User: The target is a GNAT family N-acetyltransferase from Nocardioidaceae.

Target sequence: MSTRLATGADLPTLASVLGEAFADYPWTRWTLPGDGRLARLTEIQGVYLAHAAAHGGRVWTTPELDAVAVLIPTSLPDPSPEVGERIVALHGDGWQRLVEHEVAIGPRRPEADWLLATVGVDPAQQGRGLGTTVLEAALADLGDARVLLETSSEANVRLYERLGFRVVEQVESAGPDVWIMLR

Starting nanobody, numbered sequentially: QVQLQESGGGLVQAGGSLRVSCAASGRTDGISGIAWFRQAPGKEREFLAAMSWTGNTNYGDSVRGRFTISRDYAKNSVDLQLDGLRPEDTAVYYCAAFRLRFSNGFFGFKLYWGQGTQVTVSS

A model of the two together, with the target as the first chain:
């Protein structure tokens, strides 16, 4: 299987892949209550991908656009206030949960050079090793650099452990548990 | 960087009311809103309420119906009206400015804290 960096033209399709991949994810169920959740999630992922691609993030995908991994430098600039207002609006009644989450997890984050920011596979294409393929591409040639991730999926913890990550903390909160992992 | 000034704390009898205010100054570009928290001695900081700059509000379960968050445009502050106060509401009340930040897998927030204002409710 081959991989490549995404182009700007790829990003809407990849946002849809991430929207579908995270539709039932504990974090998104907790933070995105209300109607139209898939459409709102897809737009959030589109904003996320566009920001990453514009500011030094690496968006890895397959030729078929059926898997995506995003690696970003921890120095990547924060989004603008206008994007912030849009993201608050897209979360509806769930946006305060983002604030509560930061209170719980922010002090516990270790320092790192990179974030493995998101990984998603088209649900119709799962079980074909596509997630591992884009992850291996994203993690290649990083040397001694520290890579941080956070996941609310216990199943994914084992995948990341096979890729060299270790759990540094499991954080309980009002929402889903979060595993902080470092490579 | 944003600077926050809380005011309005003090001593009040049980059943009484108090209004705490949070004024933001300095570098306010990038701030998405203001949240209120409190911390009683020996306890973790507890979320009370938040207001985005677009006016969306949310409340913590423990204070829903008793506390009201509002914006005072004349004072350029975000206020928390504390009604029906009880001795267990005694705490340092903190405001925090929050801004959107790029985070793992999704967006998150960074918090900038004020110095706090003491609210003491006597029996």
């Amino acid at each position: 299987m081959s991989t490549r960096l995404a182009t700007g033209a790829d990003l809407p399709t990849l946002a849809s892949v991430l929207g579908e991949a995270f539709a039932d994810y504990p974090w998104t169920r907790w933070t995105l209550p209300g109607d139209g959740r898939l459409a709102r999630l897809t737009e959030i992922q589109g904003v996320y991908l566009a920001h990453a691609a514009a500011h030094g993030g690496r968006v890895w995908t397959t030729p078929e656009l059926d898997a995506v991994a995003v690696l970003i430098p921890t120095s990547l600039p924060d989004p603008s206030p206008e994007v912030g207002e849009r993201i608050v609006a897209l979360h509806g009644d769930g946006w305060q949960r983002l604030v509560e989450h930061e209170v719980a997890i922010g002090p516990r984050r270790p320092e790192a050079d990179w974030l493995l920011a998101t990984v998603g596979v088209d649900p119709a294409q799962q079980g074909r090793g596509l997630g591992t393929t884009v992850l291996e591409a994203a993690l290649a040639d990083l040397g001694d650099a520290r890579v941080l991730l956070e996941t609310s999926s216990e199943a994914n913890v084992r995948l990341y452990e096979r890729l060299g990550f270790r759990v540094v903390e499991q954080v309980e909160s009002a929402g889903p548990d979060v595993w902080i992992m470092l490579r | 960087q944003v600077q926050l000034q809380e005011s309005g704390g003090g001593l009040v009898q049980a059943g009484g009311s108090l209004r705490v205010s949070c004024a933001a100054s300095g570098r306010t570009d990038g701030i998405s809103g203001i949240a209120w928290f409190r911390q009683a001695p020996g306890k973790e900081r507890e979320f009370l309420a938040a207001m985005s700059w677009t006016g969306n509000t949310n409340y913590g379960d423990s204070v829903r119906g008793r506390f009201t968050i509002s914006r005072d445009y004349a004072k350029n502050s975000v206020d928390l009206q504390l009604d029906g106060l009880r001795p267990e509401d005694t705490a340092v009340y903190y405001c925090a400015a929050f801004r959107l930040r790029f985070s793992n897998g999704f967006f998150g927030f960074k918090l900038y804290w004020g110095q706090g204002t003491q609210v003491t409710v006597s029996s």

Model: Every structure and binding outcome here comes from computation, not experiment.

User: What does Phe109Asn/Leu111Pro do to the nanobody?

Model: It is predicted to bind far worse. In CDR3, Phe109 originally rests on target Leu98 and Val99, and Leu111 on target Glu102 and Val103. The variant cannot be placed reliably, so lost hydrophobic packing is only a plausible cause.

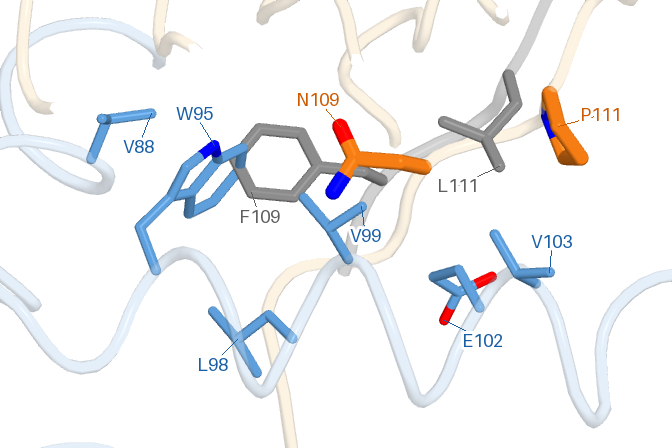
Phe109Asn/Leu111Pro near target Leu98, Val99 and Val103, with old side chains gray, new ones orange and target residues blue. In every panel, a dashed line is a polar contact in that particular model; the description keeps to bonds found in a majority of the models.

User: And Gly30Tyr/Gly105Arg?

Model: It ranks about the same, so the start remains the baseline. Tyr30 meets target Pro81, while Arg105 hydrogen-bonds to target Tyr25 and the Glu150 backbone. Losing glycine's backbone bonds to target Gln45 and Tyr48 may offset this.

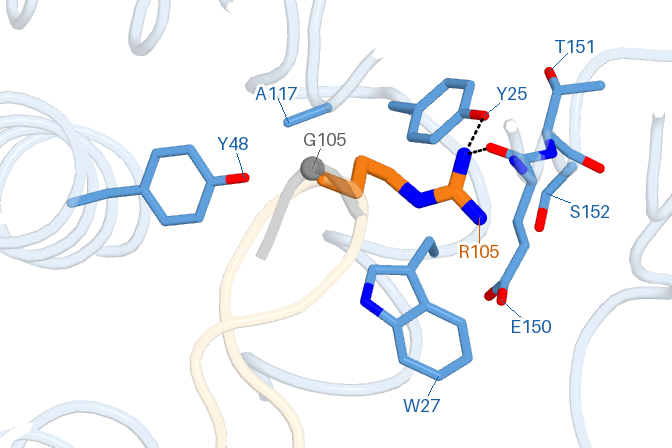
Gly105Arg near target Tyr25, Ala117 and Glu150.

User: What about Asn56Thr/Gly105Glu?

Model: Predicted binding is essentially unchanged. Thr56 preserves contact with target Trp95. Glu105 gains a hydrogen bond to target Thr151 but loses one to Tyr48, perhaps an even trade.

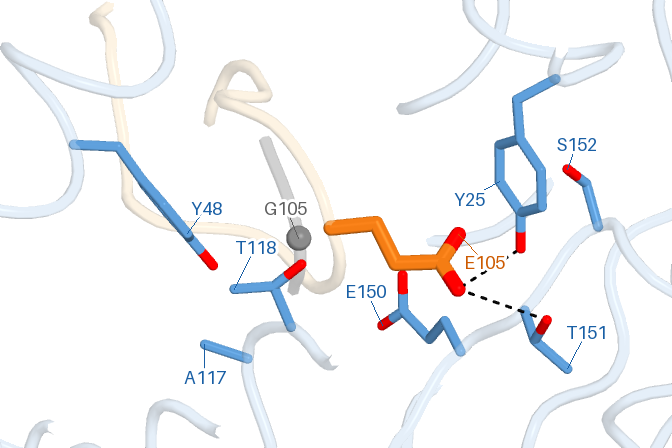
Gly105Glu near target Tyr48, Ala117 and Thr151.

User: How does Ser52Gly/Leu100His fare?

Model: It ranks lower. Gly52 gives up serine's contact with target Trp95. His100 exchanges target Val83 for Val88 and bonds to the Gly84 backbone, but its polar ring may suit this greasy patch less well. Either swap could be responsible.

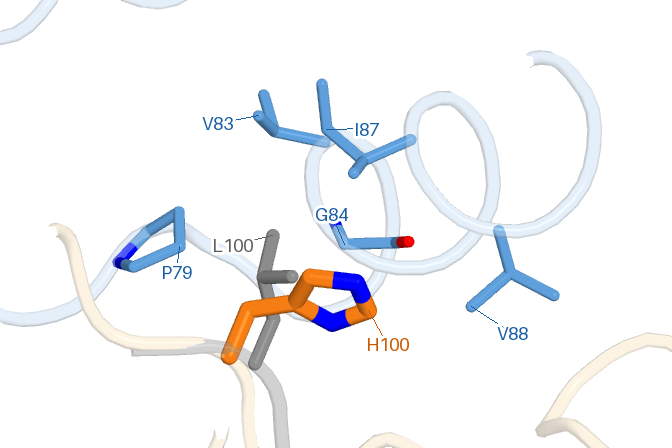
Leu100His near target Val83, Gly84 and Val88.

User: And Ser32Asp/Ser52Gly?

Model: This is a poorer predicted binder. Binder position 32 only grazes the target before and after, while Gly52 again loses target Trp95. That casts suspicion on the glycine, though neither trial isolates it.

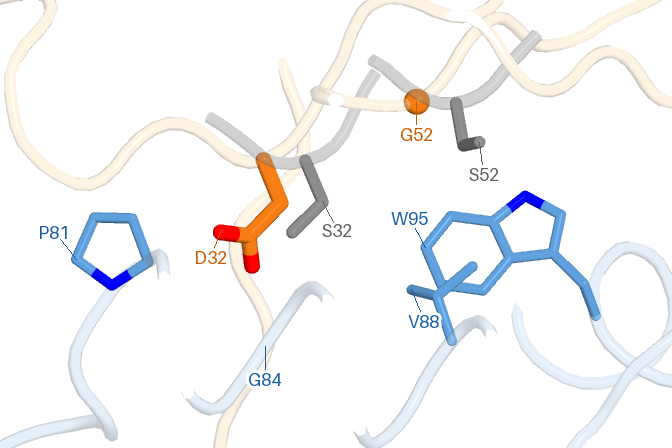
Ser32Asp/Ser52Gly near target Pro81, Gly84 and Trp95.

User: What happens with Arg101Leu/Phe107Ile?

Model: The pair is predicted to bind worse. Binder position 101 stays peripheral. Phe107 nestles among target Ile44, Val47, Tyr48, Pro79 and Ile87, whereas Ile107 reaches only target Leu98, suggesting that this hydrophobic pocket needs the larger ring.

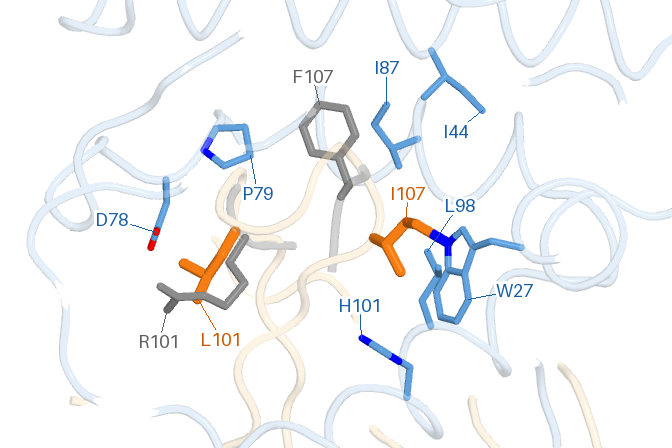
Arg101Leu/Phe107Ile near target Ile44, Asp78, Ile87 and Leu98.

User: How about Phe98Tyr/Phe109Pro?

Model: It ranks below the baseline. Tyr98 keeps target Trp95 but loses Val99. Pro109 adds target Trp95 and Glu102, yet binder Ala50, Asn58 and Phe106 shed contacts, so the interface may settle less snugly.

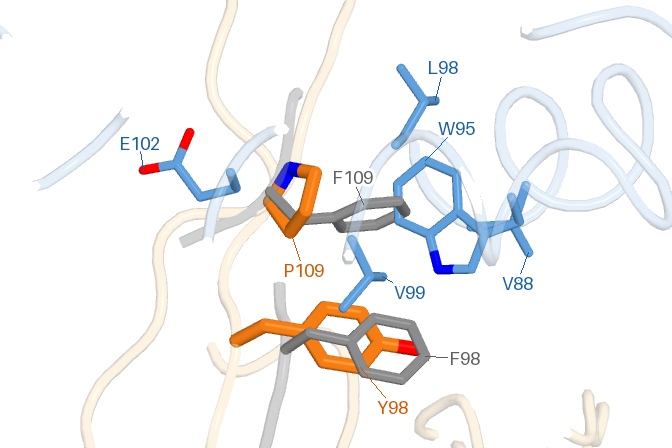
Phe98Tyr/Phe109Pro near target Trp95, Leu98 and Val99.

User: What does Ser52Thr/Phe102Leu do?

Model: It gives a better predicted binder and becomes the baseline. Thr52, with its extra methyl, touches target Val88 as well as Trp95. Leu102 retains the target pocket of Tyr48, His51, Ala52, Ile72 and Leu76, adding Pro79 but losing a backbone bond to Asp78. Elsewhere, binder Lys110 forms a salt bridge with that aspartate, and binder Asn56 hydrogen-bonds to target Trp95. Neither swap can be credited alone.

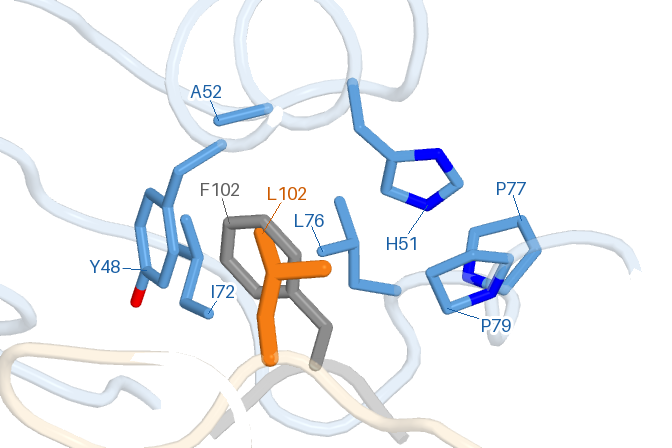
Phe102Leu near target Tyr48, His51, Ile72 and Pro79.

User: And Tyr59Trp/Leu102Thr?

Model: Against the new baseline, it ranks lower. Either residue at binder position 59 merely brushes target Gln96. Thr102 loses target His51, Ala52 and Pro79, probably being too small and polar for the pocket.

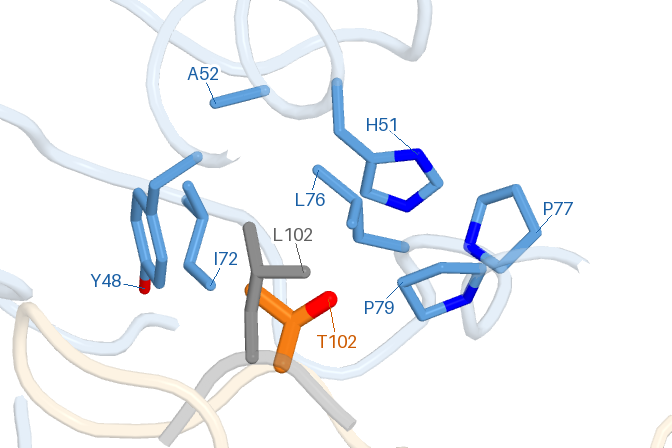
Leu102Thr near target His51, Ala52 and Pro79.

User: What about Ile31Pro/Leu111Met?

Model: That design is predicted to bind worse. Binder position 31 still only skims target Pro81. Met111 keeps target Glu102 and trades Val103 for Val99. These modest shifts do not clearly explain the result.

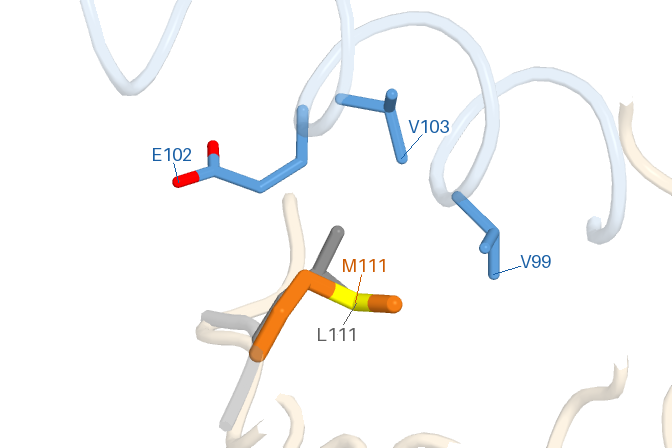
Leu111Met near target Val99, Glu102 and Val103.

User: How does Phe98Tyr/Phe109Met fare?

Model: It ranks far lower. Tyr98 stays on target Trp95, and Met109 adds target Trp95 and Glu102, but CDR2 loses contacts with target Val88 and Gln96 and its hydrogen bond to Trp95. Both trials replacing these phenylalanines together disturb CDR2, suggesting that one or both help seat it.

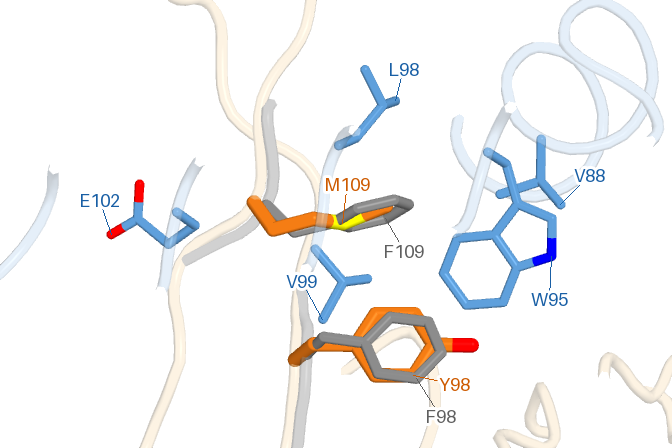
Phe98Tyr/Phe109Met near target Val88, Trp95 and Val99.

User: And Gly105Tyr/Phe107Leu?

Model: The result is a poorer predicted binder. Tyr105 gains packing against target Tyr25, Trp27 and Thr151, but Leu107 loses target Ile44, Val47 and Tyr48, keeping only Ile87. As with isoleucine, the vacated pocket is the likely cost.

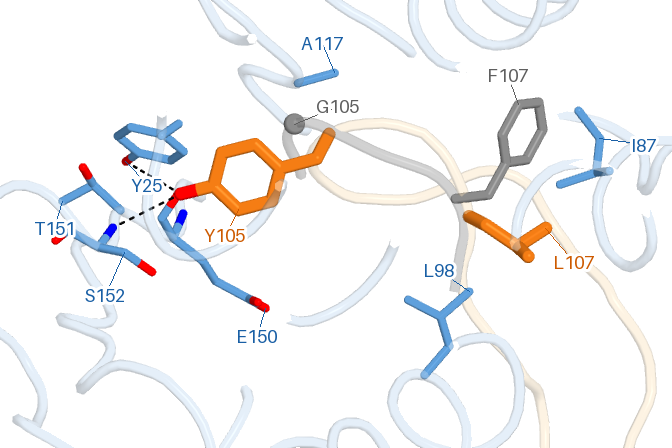
Gly105Tyr/Phe107Leu near target Tyr25, Ile87 and Thr151.

User: What happens with Phe98Leu/Asn104Ser?

Model: It ranks higher, and both swaps join the baseline. Binder Leu98 holds target Trp95 and adds Val99. Asn104 lies against target Leu149 and Glu150, whereas Ser104 touches target Leu115 and Glu150 and hydrogen-bonds to the Leu116 and Glu150 backbones. A short hydroxyl side chain seems suited to these strands, though either swap may supply the gain.

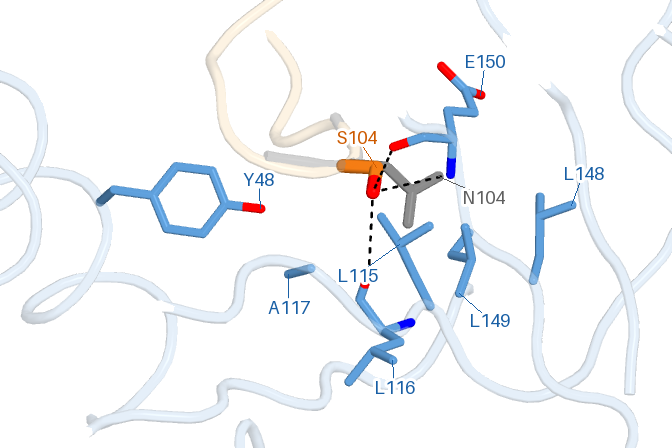
Asn104Ser near target Leu115, Leu116 and Glu150.

User: How about Ala50Val/Ser104Tyr?

Model: It is predicted to bind worse. Val50 touches target Trp95 as alanine does, although nearby CDR2 contacts disappear. Tyr104 adds target Leu148 and Leu149 but forfeits serine's bonds to the target backbone, which extra packing may not repay.

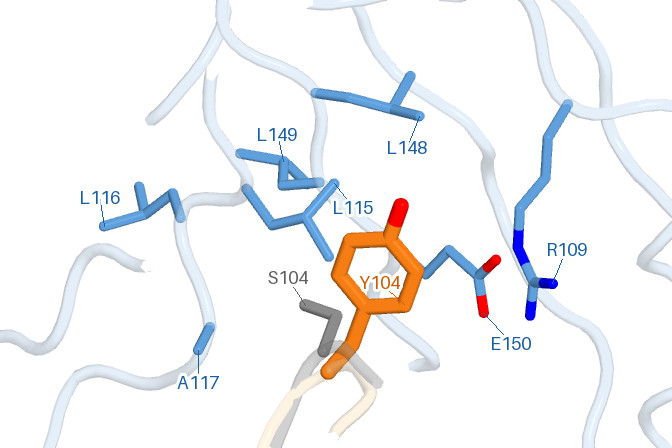
Ser104Tyr near target Leu116, Leu148, Leu149 and Glu150.

User: And Thr54Gly/Gly105His?

Model: This is a better predicted binder, and it becomes the baseline. Gly54 keeps only the backbone bond among threonine's contacts with target Glu85. His105 gives up glycine's backbone bonds to target Gln45 and Ala117, but hydrogen-bonds to target Tyr25 and Ser152 and lies against Tyr25, Trp27, Glu150, Thr151 and Val178. Binder Phe106 also gains target Phe22, Leu41 and Gln45. A ring that both packs and hydrogen-bonds plausibly suits this partly polar site, though its effect is not isolated.

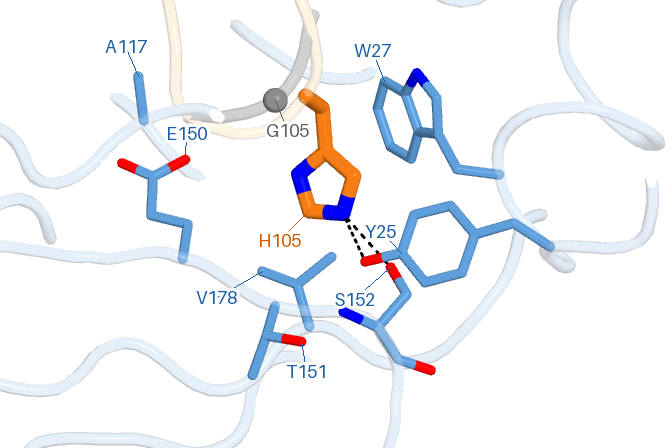
Gly105His near target Tyr25, Trp27, Ser152 and Val178.

User: Which design is best overall?

Model: The one carrying Ser52Thr/Thr54Gly/Phe98Leu/Phe102Leu/Asn104Ser/Gly105His. It is predicted to bind far better than the start, with a confidently modelled interface.

Final sequence: QVQLQESGGGLVQAGGSLRVSCAASGRTDGISGIAWFRQAPGKEREFLAAMTWGGNTNYGDSVRGRFTISRDYAKNSVDLQLDGLRPEDTAVYYCAALRLRLSSHFFGFKLYWGQGTQVTVSS

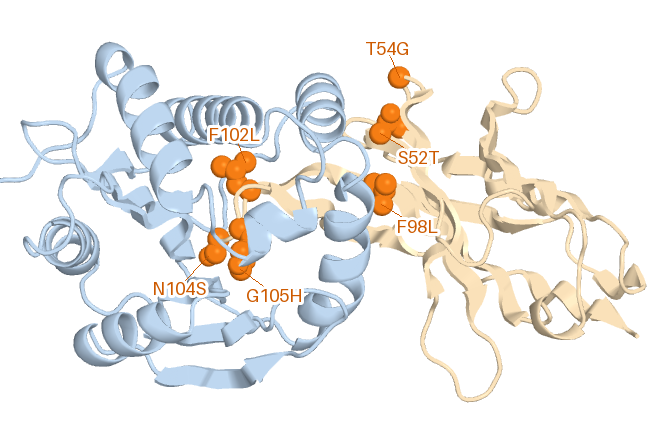
The final complex, with the target pale blue, the binder pale orange and side chains that differ from the start as orange spheres.

User: What does this target want from a binder?

Model: The predictions favor hydrophobic CDR3 anchors: Phe107 against target Ile44, Val47, Tyr48 and Ile87; Leu102 between target Tyr48, Ile72 and Leu76; Leu100 on target Val83 and Ile87; and Phe106 by target Phe22 and Trp27. Binder Leu98, Phe109 and Leu111, with framework Phe37, Phe47 and Trp113, cover the target helix from Trp95 to Val103.

They also favor well-placed polar groups: a small Ser104 bonding to target strand backbones, His105 reaching target Tyr25 and Ser152, Thr52 spanning target Glu85, Val88 and Trp95, and Lys110 pairing with target Asp78.

In the binder, they disfavor glycine at 52, tyrosine at 98 or 104, threonine at 102, isoleucine or leucine at 107, and the replacements tried at 109 and 111. Because swaps come in pairs, these preferences are inferences, and added contacts alone do not ensure a higher rank.